# Substitutions in a minibinder against a DsrE family protein

The target is a DsrE family protein from Gammaproteobacteria.

Target sequence: MRLFSLILLLSLSSLSMADTQVDRLLEADDAPVGVVFEIIEDDDDALGWALPKVARLSAQLRKRFPELPIAVVSHGREQFGLLADEAEGLMAPIHDKAQKLRDDDIDLHVCGVHAGWDGYTPEDYPAYVDVSPSGPAQIRDYRNLGFVLIVLQGPDY

Starting binder sequence: QLPPKGTKAWARKKRRMLRELKASLTPEQRAQYHRAKRAGELREYVYEVLKPRVGPELGFAIADFIV

A model of the two together, with the target as the first chain:
Amino acid sequence: MRLFSLILLLSLSSLSMADTQVDRLLEADDAPVGVVFEIIEDDDDALGWALPKVARLSAQLRKRFPELPIAVVSHGREQFGLLADEAEGLMAPIHDKAQKLRDDDIDLHVCGVHAGWDGYTPEDYPAYVDVSPSGPAQIRDYRNLGFVLIVLQGPDY
Amino acid sequence: QLPPKGTKAWARKKRRMLRELKASLTPEQRAQYHRAKRAGELREYVYEVLKPRVGPELGFAIADFIV
Repeated sequence: MRLFSLILLLSLSSLSMADTQVDRLLEADDAPVGVVFEIIEDDDDALGWALPKVARLSAQLRKRFPELPIAVVSHGREQFGLLADEAEGLMAPIHDKAQKLRDDDIDLHVCGVHAGWDGYTPEDYPAYVDVSPSGPAQIRDYRNLGFVLIVLQGPDY
Repeated sequence: QLPPKGTKAWARKKRRMLRELKASLTPEQRAQYHRAKRAGELREYVYEVLKPRVGPELGFAIADFIV
């Protein structure tokens, strides 16, 4: 058994579950109906790492399947980073990345129920963000359409 | 002066203060923050960070508010 093969396998074990799921889709003969990325984090700034990861994985998928439908549902604490009144502060980079995803025809949803817990309504989000009545229901609707669900994992600290 | 609890202004103040704290952390402190959060000790960690900056009474009040 070659030592390089063991080292490579150990290096690959650092890949997230989301990376592994995307690799399996890329190896398939046929495109999936679509892909929905789920973000549900307890950190209010987690879109800072999550949206670039969506962008990277989406680019890989669309290199293989150019017209693949892709959506994002953000319904944890991080969804509040997309509030319109946060667009010009510390969250401005998050809004820039989210707008880029929308420009690339990737639907972006947040949870209306969760927003309502803090007194927000759909009007408190930018027009490029879809405020779904319920994040879990939005995920279920995508899965009923045949979308593959990919749940993002945060970085190790 | 804090806005009334349960309002949009209260939620925004809470969020902005936490974001400012997190932005002030070194990379090592940010790692400690996340370890404390996973351990259920985040309020104590935030207090220890704030105490030398604003004193124990205000540090405790801020940690209790934003966590």

All structures and effects on binding described here are computational predictions, not measurements.

## The start of helix 1 and the contact face of helix 2

Substituting T to R at binder position 7 should make binding about the same. T7 lies in a loop and has no steady target contact, whereas R7 hydrogen-bonds to the backbone of target W117 and rests against D118 and G119. Binder K8 also gains a backbone hydrogen bond with target D118. These contacts bring no evident benefit, so the starting design remains the parent, the best design so far and the basis for the next.

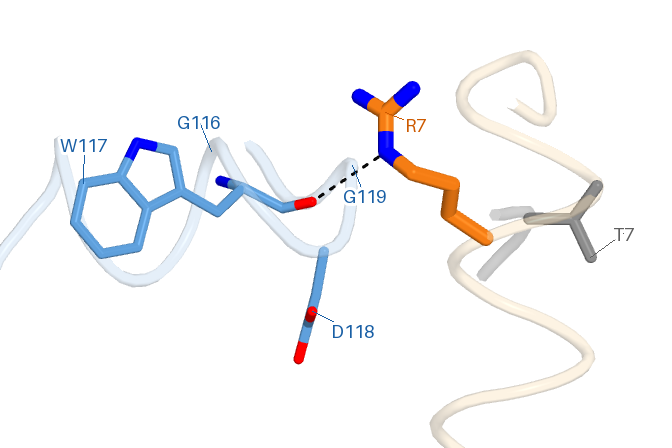
T to R at position 7, with the old side chain in gray, the new one in orange and target W117, D118 and G119 in blue. Here and below, any dashes link polar atoms that lie close in one sampled model; the description keeps to bonds found in a majority of the models.

The sequence containing H to F at position 34 is predicted to bind more loosely. In helix 2, H34 hydrogen-bonds to target D43 and lies against Y157. Phenylalanine keeps a ring but lacks the polar nitrogens, which may matter, although this complex is too uncertain to show why. The parent is kept.

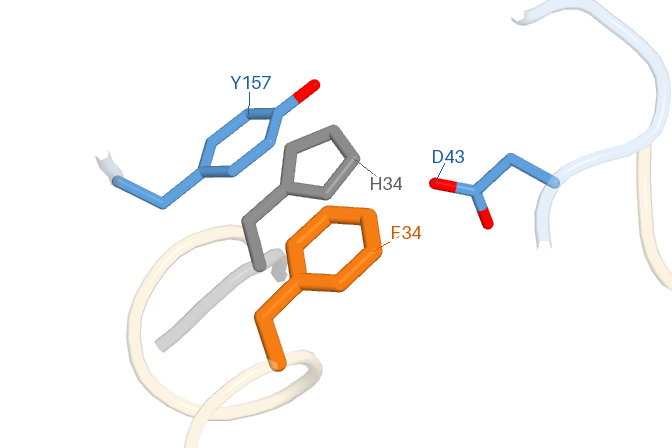
H to F at position 34, with target D43 and Y157.

Together, A to K at position 11 and R to A at position 12 boost predicted binding. In helix 1, A11 only touches target D118, while K11 adds a salt bridge to it and a hydrogen bond to the W117 backbone. A12 gives up the arginine's salt bridge with target D85 and just grazes Y120, and binder R16 loses its hydrogen bond to the D85 backbone. The lysine's gains plausibly outweigh these losses, but neither substitution is tested alone. This design becomes the parent.

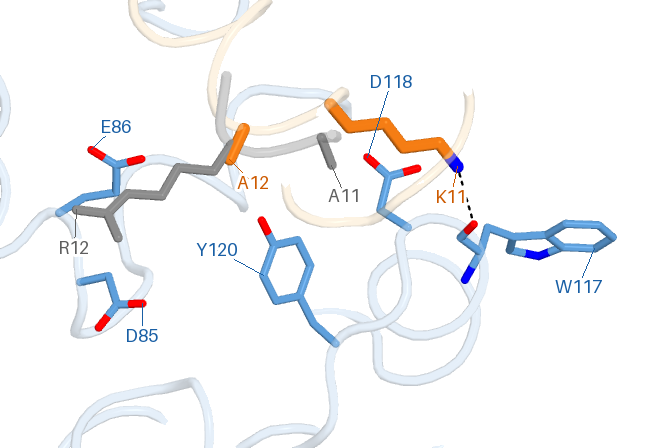
A to K at position 11 and R to A at position 12, with target D85, W117, D118 and Y120.

The variant with Y to M at position 33 shows reduced binding in the model. Y33, in helix 2, only brushes target D43, and M33 has no steady contact, though binder R19 gains a hydrogen bond to the backbone of target D44. The contacts do not explain the decline, and Y33 stays.

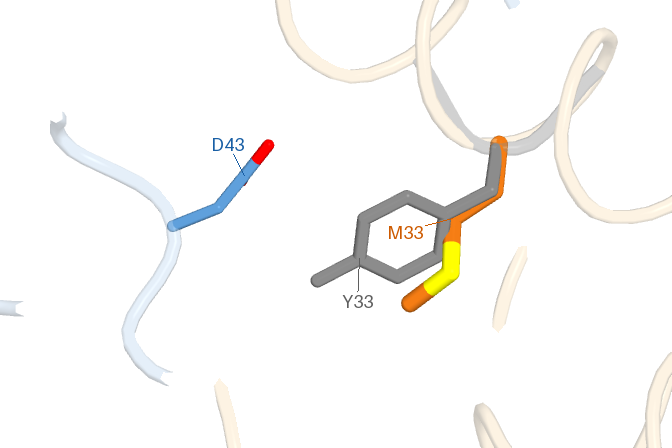
Y to M at position 33, with target D43.

The binder with Y to A at position 33 should bind far less tightly than the parent. It cannot be placed reliably on the target. Since methionine and alanine both fall short, the bulky tyrosine ring may support the binder's own fold. The parent is unchanged.

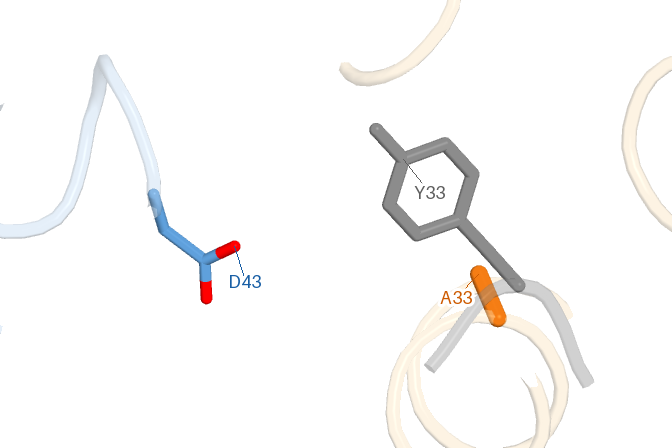
Y to A at position 33, with target D43.

## The middle of helix 1 and the helix 2 residues near target D42 and Y157

Introducing R to H at position 19 and A to I at position 31 should make binding much weaker. In the parent, R19 of helix 1 forms salt bridges with target D44 and E86 and touches M91, while A31 of helix 2 sits against target Y157. The new design has no dependable bound structure. Histidine may fit poorly or isoleucine may crowd Y157, but the effects cannot be separated, and neither is retained.

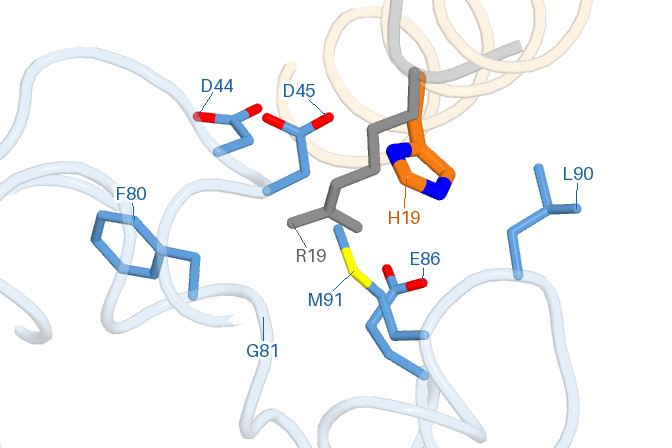
R to H at position 19, with target D44, E86, L90 and M91.

The sequence containing R to W at position 38 is predicted to bind far more loosely. R38, in helix 2, makes only glancing contact with target Y157, and the variant's placement is uncertain, so the contacts offer little explanation. Losing a positive charge near an acidic surface may contribute. R38 stays.

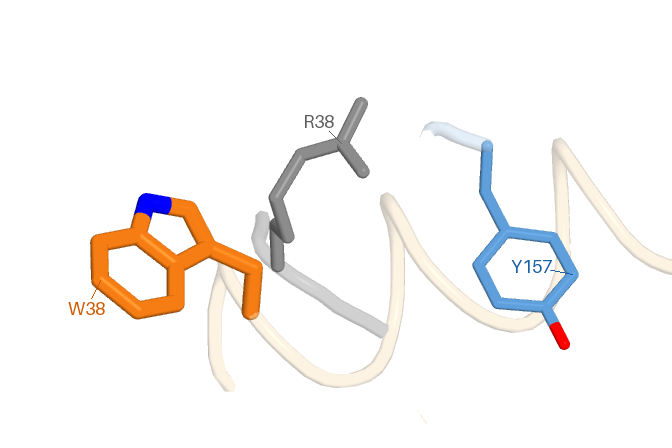
R to W at position 38, with target Y157.

The computed effect of R to V at position 19 is to boost binding. Valine gives up the salt bridges with target D44 and E86 and nestles against D45, L90 and M91, while binder K22 gains packing against target D45. A compact hydrophobic side chain appears to suit the nonpolar L90 and M91 better than a long, charged one. This design becomes the parent.

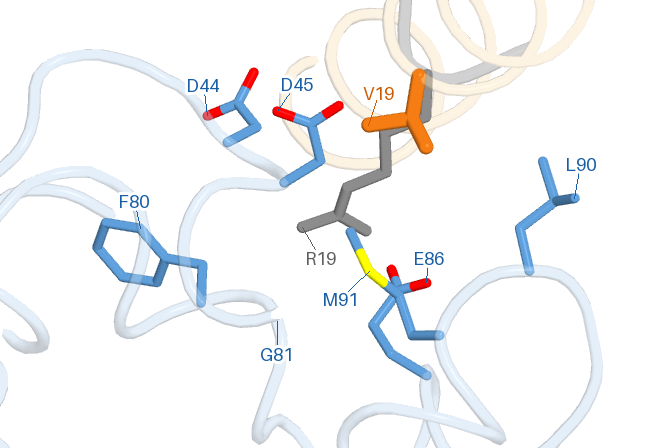
R to V at position 19, with target D44, D45, E86, L90 and M91.

The variant with A to Y at position 12 and R to K at position 15 shows greatly reduced predicted binding. In the parent, A12 scarcely reaches target Y120. R15, although near the like-charged target R77, lies against D44 and F80, forms a salt bridge with E86 and hydrogen-bonds to Y120. No reliable complex emerges for the variant. Lysine may fail to reproduce arginine's network, or tyrosine may be too large. Both are set aside.

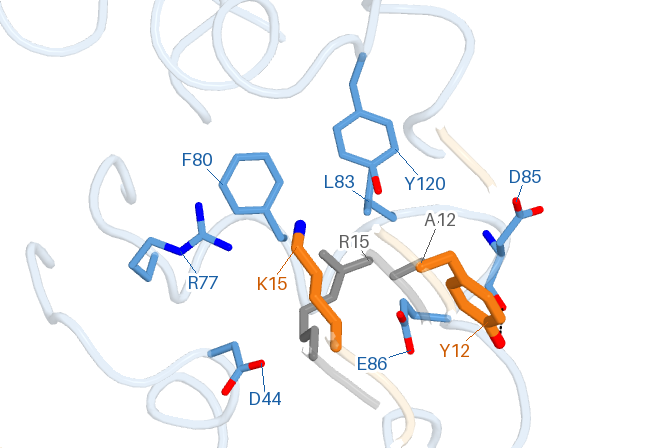
A to Y at position 12 and R to K at position 15, with target D44, R77, F80, E86 and Y120.

The binder with K to F at position 11 and K to E at position 37 should bind far less tightly than the parent. K11 pairs with target D118, and K37 of helix 2 forms salt bridges with target D42 and D43 and hydrogen-bonds to the D42 backbone. The new contacts cannot be assigned, but both substitutions remove a positive charge beside aspartate, and E37 probably adds repulsion. Both lysines stay.

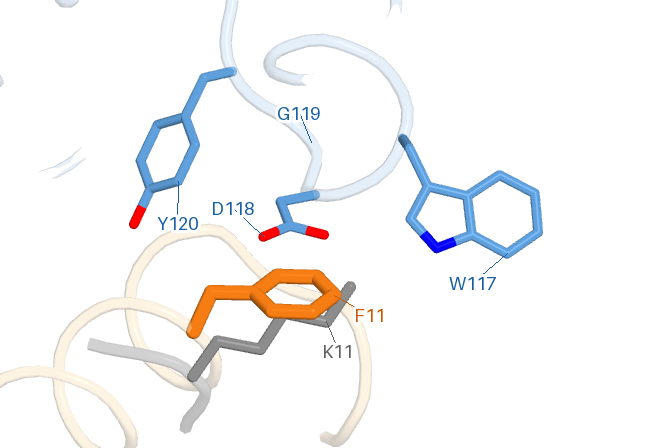
K to F at position 11, with target W117, D118, G119 and Y120.

Combining H to F at position 34 with K to L at position 37 should make binding much weaker. In this parent H34 rests against target Y157, and K37 makes the salt bridges with target D42 and D43 that leucine cannot form. The variant's binding mode is unresolved. F34 alone is unfavorable in the starting design, so the loss cannot be assigned wholly to L37. The parent is kept.

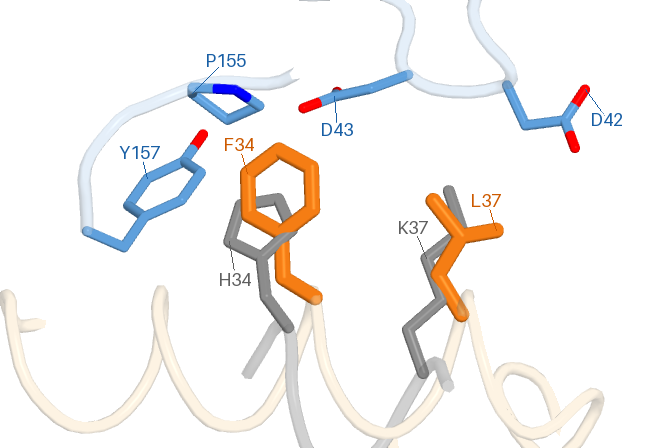
H to F at position 34 and K to L at position 37, with target D42, D43 and Y157.

## Around target D43 and D44

The sequence containing L to R at position 18 is predicted to bind far more tightly. L18, in helix 1, hardly meets target D44, whereas R18 forms a salt bridge with it, and binder V19 now also touches D44. Binder R18 and K37 lie near the like-charged target R77, while binder R15 moves away from R77 and D44, and binder K22 loses its salt bridge with target D43. The new charge pair in this acidic loop seems to outweigh any costs, and the design becomes the parent.

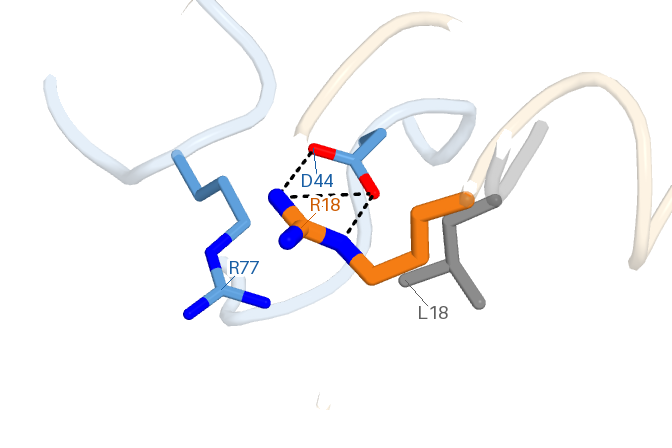
L to R at position 18, with target D44 and R77.

Together, V to E at position 19 and H to W at position 34 sharply reduce predicted binding. In the parent, V19 contacts target D44, L90 and M91, and H34 contacts target Y157. The variant has no trustworthy placement. Glutamate could be repelled by D44 and ill suited to the hydrophobic patch, and tryptophan could be too bulky. Neither is carried forward.

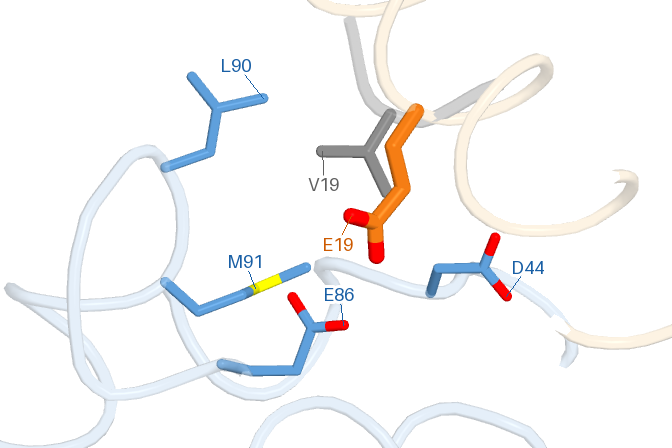
V to E at position 19, with target D44, E86, L90 and M91.

The variant with R to N at position 18 shows reduced binding in the model. N18 reaches target D44 through a hydrogen bond in place of the salt bridge, and packing against D44 passes from binder V19 to R15. With both leucine and asparagine trailing arginine, positive charge and reach probably matter here. R18 stays.

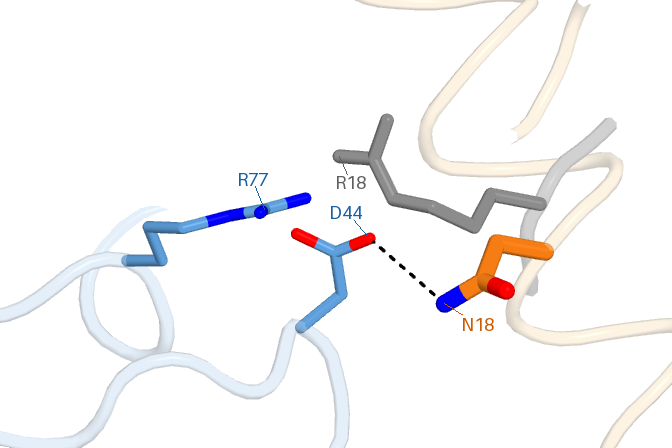
R to N at position 18, with target D44 and R77.

The binder with H to Y at position 34 should bind less tightly than the parent. Y34 keeps the contact with target Y157 and adds packing and a hydrogen bond to D43. However, D43 trades its salt bridge with binder K37 for one with K22, which loses its packing against target D45, while binder R15 regains contact with target D44. The larger ring may disturb neighboring charge pairs, and H34 is retained.

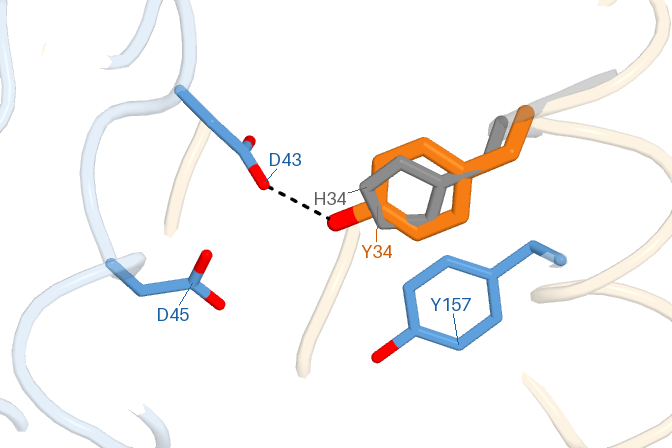
H to Y at position 34, with target D43, D45 and Y157.

Substituting H to F at position 34 in the current parent should make binding weaker. F34 lies against target D43 as well as Y157. As with tyrosine, binder K37 loses its salt bridge with D43 and binder R15 touches target D44. Binder K22 gains salt bridges with target D43 and D44 but loses packing against D45. Both rings fall short, which suggests that the smaller histidine fits better. The parent is kept.

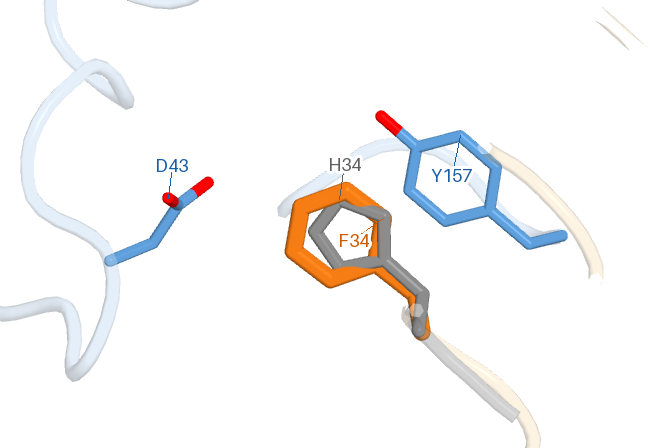
H to F at position 34, shown beside target D43 and Y157.

## The whole interface

The best design carries A to K at position 11, R to A at position 12, L to R at position 18 and R to V at position 19. Its interface is modelled with confidence, and it is predicted to bind far more tightly than the starting design.

Final binder sequence: QLPPKGTKAWKAKKRRMRVELKASLTPEQRAQYHRAKRAGELREYVYEVLKPRVGPELGFAIADFIV

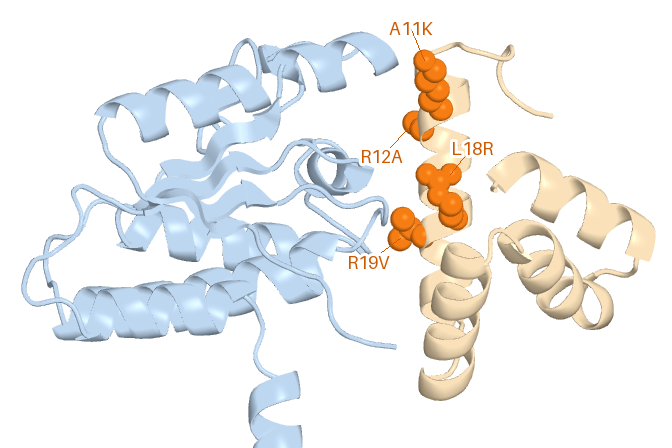
The final complex, with the target in pale blue, the binder in pale orange and the side chains that differ from the start as orange spheres.

The predictions favor a binder that meets this target's acidic residues with well-placed positive side chains. Along binder helix 1, K8 pairs with target D124, K11 with D118, R15 and R16 with E86, R18 with D44 and K22 with D45. In helix 2, K37 pairs with target D42 and D43. The patch at target L90 and M91 instead favors a compact hydrophobic residue, valine, at binder position 19, with binder E20 and A23 also touching L90. Histidine is preferred at position 34, against target Y157.

The predictions argue against larger rings at binder position 34, neutral residues at 18, and replacing Y33 or R38 merely because they make little contact. Removing the charge at 11 or 37, replacing R15 and placing an acid at 19 also look unfavorable, though that evidence comes only from paired substitutions.